Minibinder design against a bacterial cytochrome c

The target is a bacterial cytochrome c, possibly a single domain of a larger protein.

Target sequence: MLSVGCSEVEHHHGEQLSNPYLTSDTRQPIPLSSSAGKEHRAVMLQHLETIQVIMNALVEEDYELAKGLTESHLGFFMHRQAMAYQQPENFPPAYHDLAMAHHAAAEELARIIPTKDLKQILPQFNNVLKACVACHLEFKVITGS

The site is a mostly helical surface that mixes nonpolar side chains with acidic ones. The binder, a 63-residue miniprotein, meets it with two strands, two helices and their loops.

Starting binder: PPMRTYRLRVRYKGREYLLSVSAPADADEADDKAIIRESLKFLPRGFRRRAFRAFLRERRRQR

A model of the two together, with the target as the first chain:
Amino acid sequence: MLSVGCSEVEHHHGEQLSNPYLTSDTRQPIPLSSSAGKEHRAVMLQHLETIQVIMNALVEEDYELAKGLTESHLGFFMHRQAMAYQQPENFPPAYHDLAMAHHAAAEELARIIPTKDLKQILPQFNNVLKACVACHLEFKVITGS
Amino acid sequence: PPMRTYRLRVRYKGREYLLSVSAPADADEADDKAIIRESLKFLPRGFRRRAFRAFLRERRRQR
């Protein structure tokens, strides 16, 4: 299951003692249960894996596979599946706006891939990546007991 | 409910693809297969067949 969630689970393990230059994290927290947080972390790794396999397919000039991977694992299909398991009510409207923009960019990428024109494909792929990065720059997932 | 994730190693046209698919952890075998098959539906038939076989192997390993 691939959700294009826009945040990371934050981990702290005594870094204060070894690195005095760690700055405060100003990202907006998204509180999730331990279970929902685990699912979110798994989805974030799957998102990175999916980006890599789409790039691999494009490198191999397998545009049919690249389109299919984009539709199945970055588009709205997987987003709907993932949100059922991540407590979607705990995500602020701004998070949902960015997630929807990311998935829409992915659907547009899937539409463009069949042109086999990297001058069109790569800018749209970059739009997908920028939307993903924007979410990671804005939000963090936190878990509690 | 919790999700079960299957990380698939799919060799296709001489290249290896690492792809994850998921279903609810409490899905029985029939539901598990149906959900995973639906997750793969946009993929070319040759890739889909190999990915589904990889899913079955990974499911056996995790059970």
């Amino acid at each position: 299951m691939l959700s294009v969630g826009c945040s990371e689970v934050e981990h702290h393990h005594g870094e204060q003692l070894s690195n005095p230059y760690l700055t405060s994290d100003t990202r907006q927290p998204i509180p999730l249960s331990s279970s929902a947080g685990k699912e979110h972390r798994a989805v974030m790794l799957q998102h990175l894996e999916t980006i890599q396999v789409i790039m691999n397919a494009l490198v191999e000039e397998d545009y049919e596979l690249a389109k299919g991977l984009t539709e199945s694992h970055l588009g709205f299909f997987m987003h709907r599946q993932a949100m059922a398991y991540q407590q979607p009510e705990n995500f602020p409207p701004a998070y949902h706006d960015l997630a929807m923009a990311h998935h829409a960019a992915a659907e547009e990428l899937a539409r463009i891939i069949p042109t086999k024109d990297l001058k069109q494909i790569l800018p749209q792929f970059n739009n997908v990546l920028k939307a993903c990065v924007a979410c990671h720059l804005e939000f963090k997932v936190i878990t509690g007991s | 409910p919790p999700m079960r994730t299957y990380r698939l190693r799919v060799r296709y046209k001489g290249r290896e693809y690492l792809l994850s698919v998921s279903a609810p952890a409490d899905a029985d075998e029939a539901d598990d297969k149906a959900i995973i098959r639906e997750s793969l539906k946009f993929l070319p038939r040759g890739f889909r067949r190999r990915a589904f076989r990889a899913f079955l192997r990974e499911r056996r390993r995790q059970r």

All structures and binding outcomes here come from prediction, and none has been measured. Each mutant is compared with the parent sequence, meaning the best design so far. Edited positions always belong to the binder.

The first mutant combines Y17->Q and L19->W on the second strand. Y17 lies against target V53, N56, A57 and L65, and L19 against target L69 and H73. In predicted binding, the advantage goes to the parent sequence, which stays. W19 keeps the leucine's partners, but Q17 only grazes target V53 and N56. Losing the ring's nonpolar cover is a plausible cause, though the bulk of W19 may contribute.

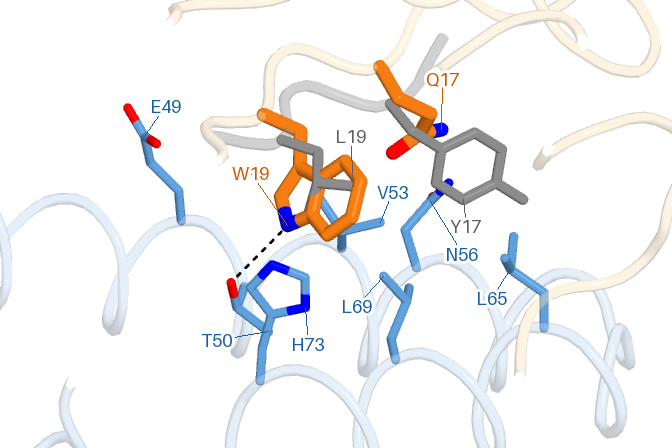
Y17->Q and L19->W near target V53, N56, L65, L69 and H73, with old side chains in gray, new ones in orange and target residues in blue. In every panel, a dashed line is a polar contact in that particular model; the text counts only contacts that most of the models share.

P1->G and F42->P change two loop residues. P1 rests on target Y85, and F42 on target G68, E71, S72 and F77. Following these edits, modelled binding is enhanced, and the mutant becomes the parent sequence. G1 merely brushes target E39, while P42 keeps the old contacts except F77. Contacts alone do not explain the gain, although proline may stiffen the loop in a useful shape.

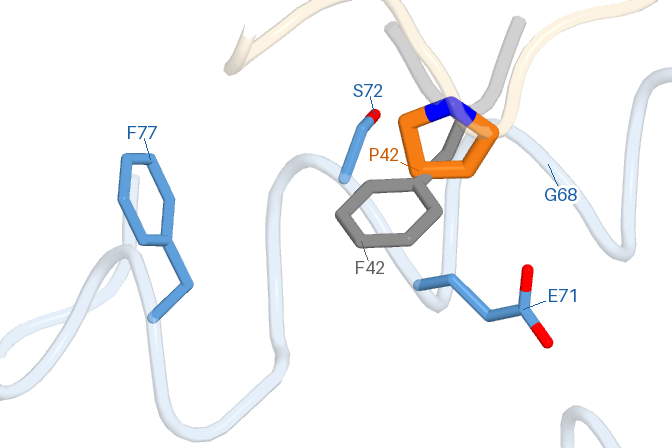
F42->P beside target G68, E71, S72 and F77.

Y12->Q and K13->E alter the end of the first strand and the following loop. Y12 touches target L65, and K13 forms a salt bridge with target D62. This variant is predicted to lose affinity and is set aside. Q12 trades L65 for a hydrogen bond to D62, E13 has no stable contact, and binder T5 loses its hydrogen bond to target Q46. Uncovering L65 or placing an acid near D62 could each be costly.

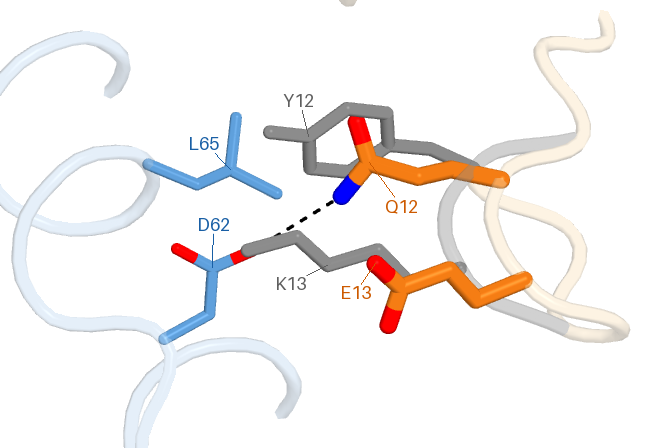
Y12->Q and K13->E near target D62 and L65.

M3->I and R15->L change one residue on each strand. M3 sits against target E39 and Y85, and R15 makes a salt bridge with target E60. Carrying both edits, the binder forms a computed interaction that roughly matches that of the parent sequence, which is retained. I3 keeps both partners and makes a backbone hydrogen bond to E39. L15 still leans on E60, suggesting that the charge pair is dispensable.

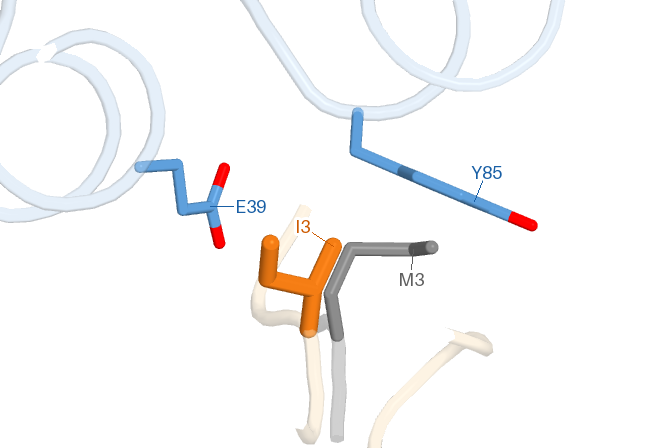
M3->I beside target E39 and Y85.

Next come L19->Y and, in the second helix, F47->L. L19 contacts target L69 and H73, and F47 contacts target L65. The pair hurts predicted binding badly and is dropped. No reliable bound arrangement emerges, so new contacts cannot be read. Crowding at position 19 and thinner cover over L65 are both possible causes.

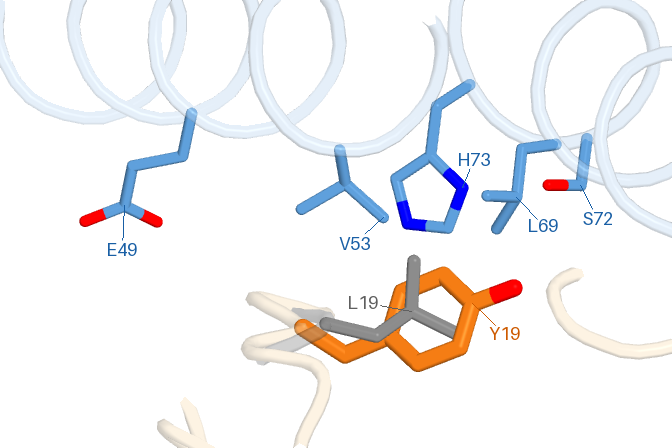
L19->Y among target E49, V53, L69, S72 and H73.

M3->G removes the side chain lying on target E39 and Y85, and L19->R replaces the leucine on target L69 and H73. The model suggests that this mutant may well bind far less avidly, so the parent sequence stands. G3 has no lasting contact. R19 keeps the leucine's partners and hydrogen-bonds to target T50 and H73, but binder T5, Y17 and S20 lose contacts with target Q46, A57 and H73, respectively. Arginine may be displacing the strands, or glycine loosening them.

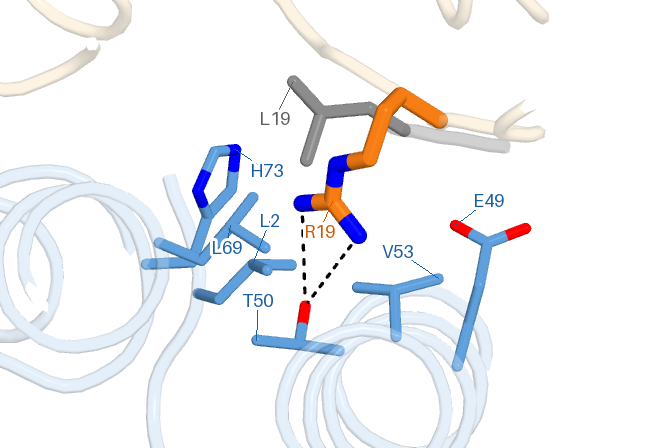
L19->R among target E49, T50, V53, L69 and H73.

G1->P restores the original first residue, and S39->N changes the first helix. G1 barely reaches target E39, and binder S39 only skims target S72 and F77. Against the parent sequence, predicted binding is about a tie, and neither edit is kept. P1 returns to target Y85 and N39 meets target F77, apparently to little effect. The tie hints that F42->P accounts for the earlier gain.

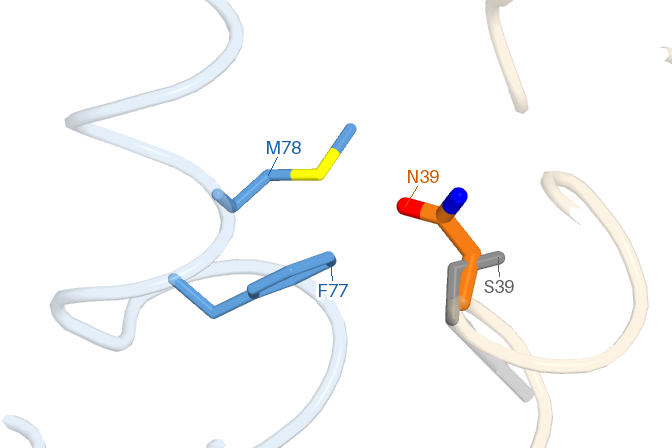
S39->N near target F77 and M78.

M3->K and S39->W revisit the methionine on target E39 and Y85 and the serine near target S72 and F77. Computed binding is enhanced, and this mutant becomes the parent sequence. K3 keeps both partners and adds a salt bridge to E39, while W39 spreads across target H73, F77, M78 and Q81. Binder S20 gains a backbone hydrogen bond to target Q46, as T5 loses its bond there and P24 leaves target Y85. The broad indole ring plausibly buries surface that serine cannot reach, though the lysine may share the credit.

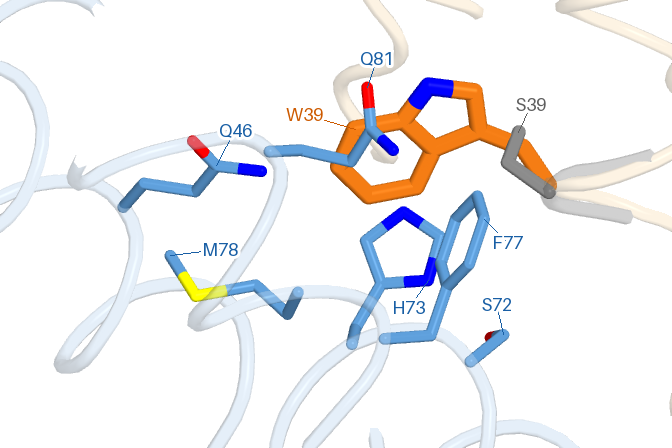
S39->W against target S72, H73, F77, M78 and Q81.

K3->A removes the lysine that touches target E39 and Y85, and L43->F enlarges a loop residue resting on target G68 and L69. The variant is expected to lose much of its affinity and is discarded. Its placement on the target is too uncertain to show contacts. A leucine against a glycine in a helix may leave no room for a ring, and alanine may be too short at position 3.

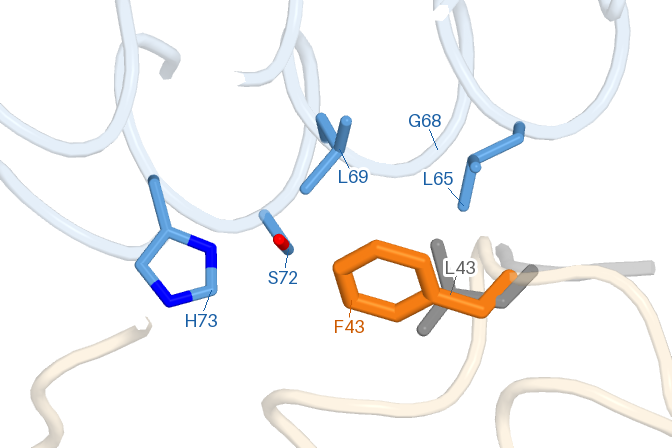
L43->F near target L65, G68, L69, S72 and H73.

K3->M reverts the residue paired with target E39 and lying on Y85, while S22->W replaces a second-strand serine with no consistent contact. Carrying these edits, the binder forms a stronger predicted interaction, making this the new parent sequence. M3 keeps both partners, with a backbone hydrogen bond to E39 in place of the salt bridge. W22 covers target V43, Q46, M78, Q81 and A82. Binder L19, P24 and W39 pick up target V53, Y85 and S72, respectively, while S20 loses a backbone hydrogen bond to target E49. Filling a vacant, largely nonpolar patch is the likeliest benefit, although the edits are not tested apart.

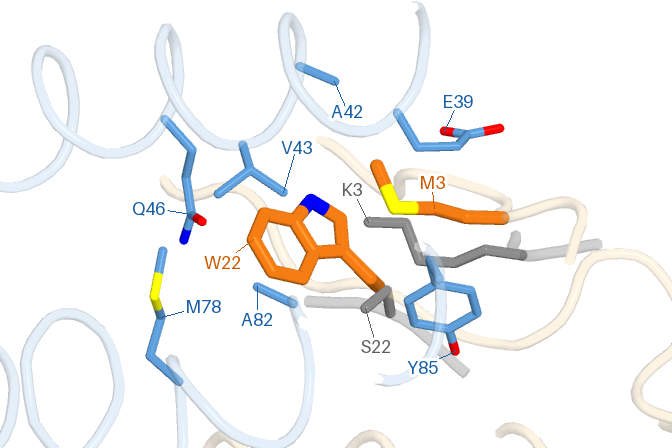
K3->M and S22->W near target E39, V43, Q46, M78, A82 and Y85.

A30->D and K41->R change first-helix residues that make no regular contact with the target. Modelled binding hardly changes, and the parent sequence stays. Neither new side chain engages the target, which probably explains the result.

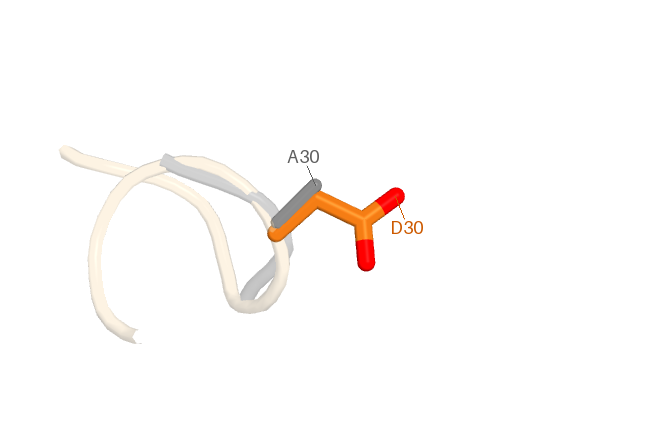
A30->D, with no target residue close enough to draw.

E16->L replaces a second-strand residue that grazes target N56, and D31->E a helix residue clear of the target. This mutant may well bind much as before, according to the prediction, and is not adopted. L16 also just grazes N56, E31 stays clear, and binder L19 loses target V53. Both edited positions seem peripheral.

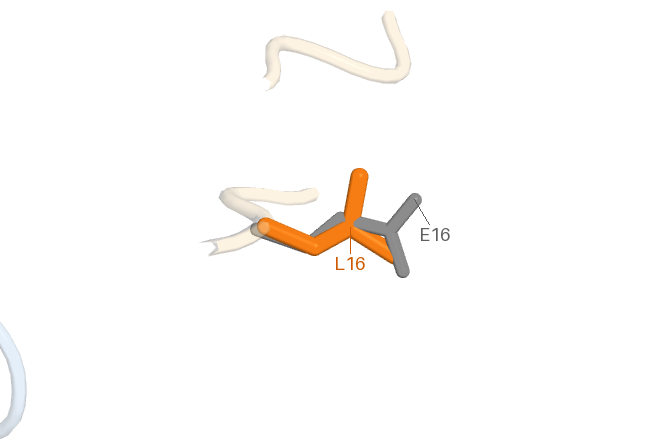
E16->L, with no target residue near enough to show.

K13->P removes the salt bridge to target D62, and E16->L again changes the residue skimming target N56. Predicted binding comes out about level, leaving the parent sequence in place. P13 makes no stable contact, and L16 remains marginal. The salt bridge therefore looks optional, which points to Y12->Q or the added negative charge as the earlier liability.

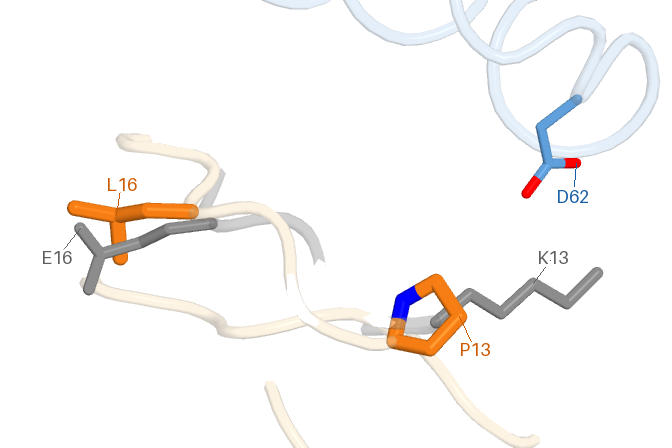
E16->L and K13->P, with target D62.

E38->K reverses a first-helix charge lying against target F77, and P44->W replaces a loop proline on target E64 and L65. Following these edits, computed binding is sharply reduced, and neither is kept. The complex has no dependable predicted arrangement. Tryptophan may crowd the site or reshape the loop, but the charge reversal could also be responsible.

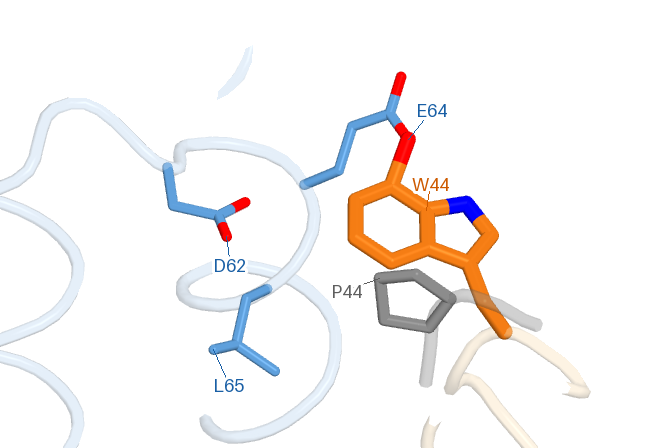
P44->W near target D62, E64 and L65.

L19->N and P24->A change second-strand residues, with L19 now on target V53 and L69 and P24 on target Y85. The variant is expected to keep roughly the affinity of the parent sequence and does not replace it. N19 touches and hydrogen-bonds to target H73, while A24 stays on Y85 and adds a backbone hydrogen bond to it. Binder S20 switches a backbone hydrogen bond from target H73 to E49, W39 leaves H73, and W22 gains target Y85 and a bond to the backbone of target Q81. These exchanges may balance out, and position 19 seems to accept a compact polar residue.

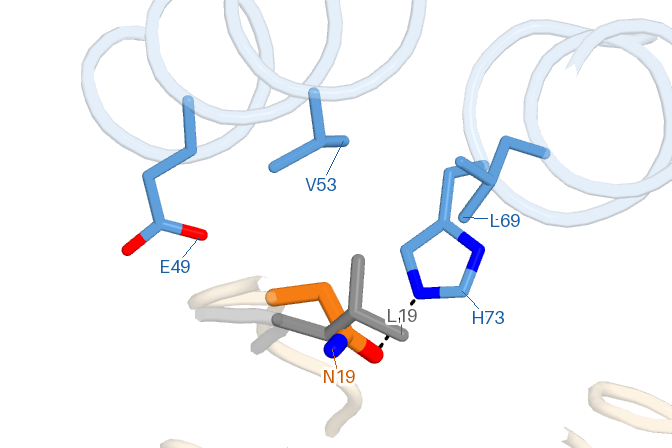
L19->N among target E49, V53, L69 and H73.

W22->S and W39->A remove two rings. W22 covers target V43, Q46, M78, Q81 and A82, and W39 covers target S72, H73, F77, M78 and Q81. Carrying these edits, the binder forms a much weaker predicted interaction, so the parent sequence is kept. S22 only brushes Q46, and A39 only brushes S72. Binder L19 loses target V53, though S20 regains its backbone hydrogen bond to target E49. The tryptophans appear to matter greatly as a pair, but their separate shares are unresolved.

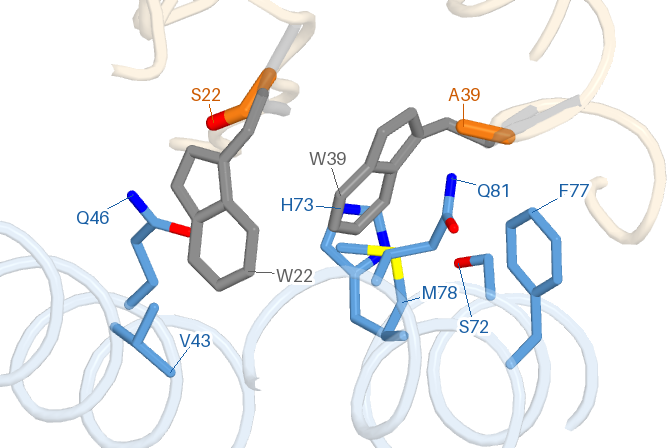
W39->A and W22->S near target V43, Q46, S72, H73, F77, M78 and Q81.

The best design overall is the mutant made with K3->M and S22->W. It differs from the start by P1->G, S22->W, S39->W and F42->P, and is predicted to bind far better, with a confidently modelled interface.

Final binder: GPMRTYRLRVRYKGREYLLSVWAPADADEADDKAIIREWLKPLPRGFRRRAFRAFLRERRRQR

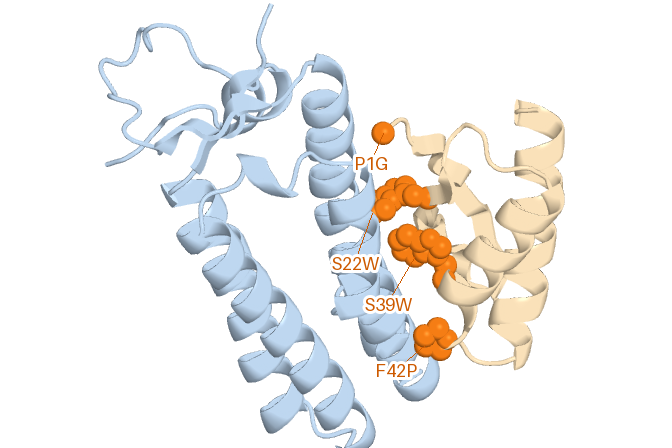
The final complex, with the target in pale blue, the binder in pale orange and side chains that differ from the start as orange spheres.

The predictions favor broad aromatic side chains at binder positions 22 and 39, covering the target surface around V43, F77, M78, Q81 and A82. They also favor keeping Y12, Y17 and F47 over target L65, with Y17 reaching target V53, and keeping the loop P42, L43 and P44 against the target helix from E64 to S72. Position 3 accepts methionine, isoleucine or lysine against target E39 and Y85, and position 19 accepts the compact leucine or asparagine. The salt bridges from binder K13 and R15 appear optional, and the edits tried at positions 16, 30, 31 and 41 make little difference.

The predictions disfavor removing both tryptophans, large residues at position 19, rings in place of L43 or P44, glycine or alanine at position 3, and glutamine in place of Y12 or Y17. K13->E, E38->K and F47->L also appear only in poorer mutants. Because every mutant carries two edits, each warning about a single position remains an inference.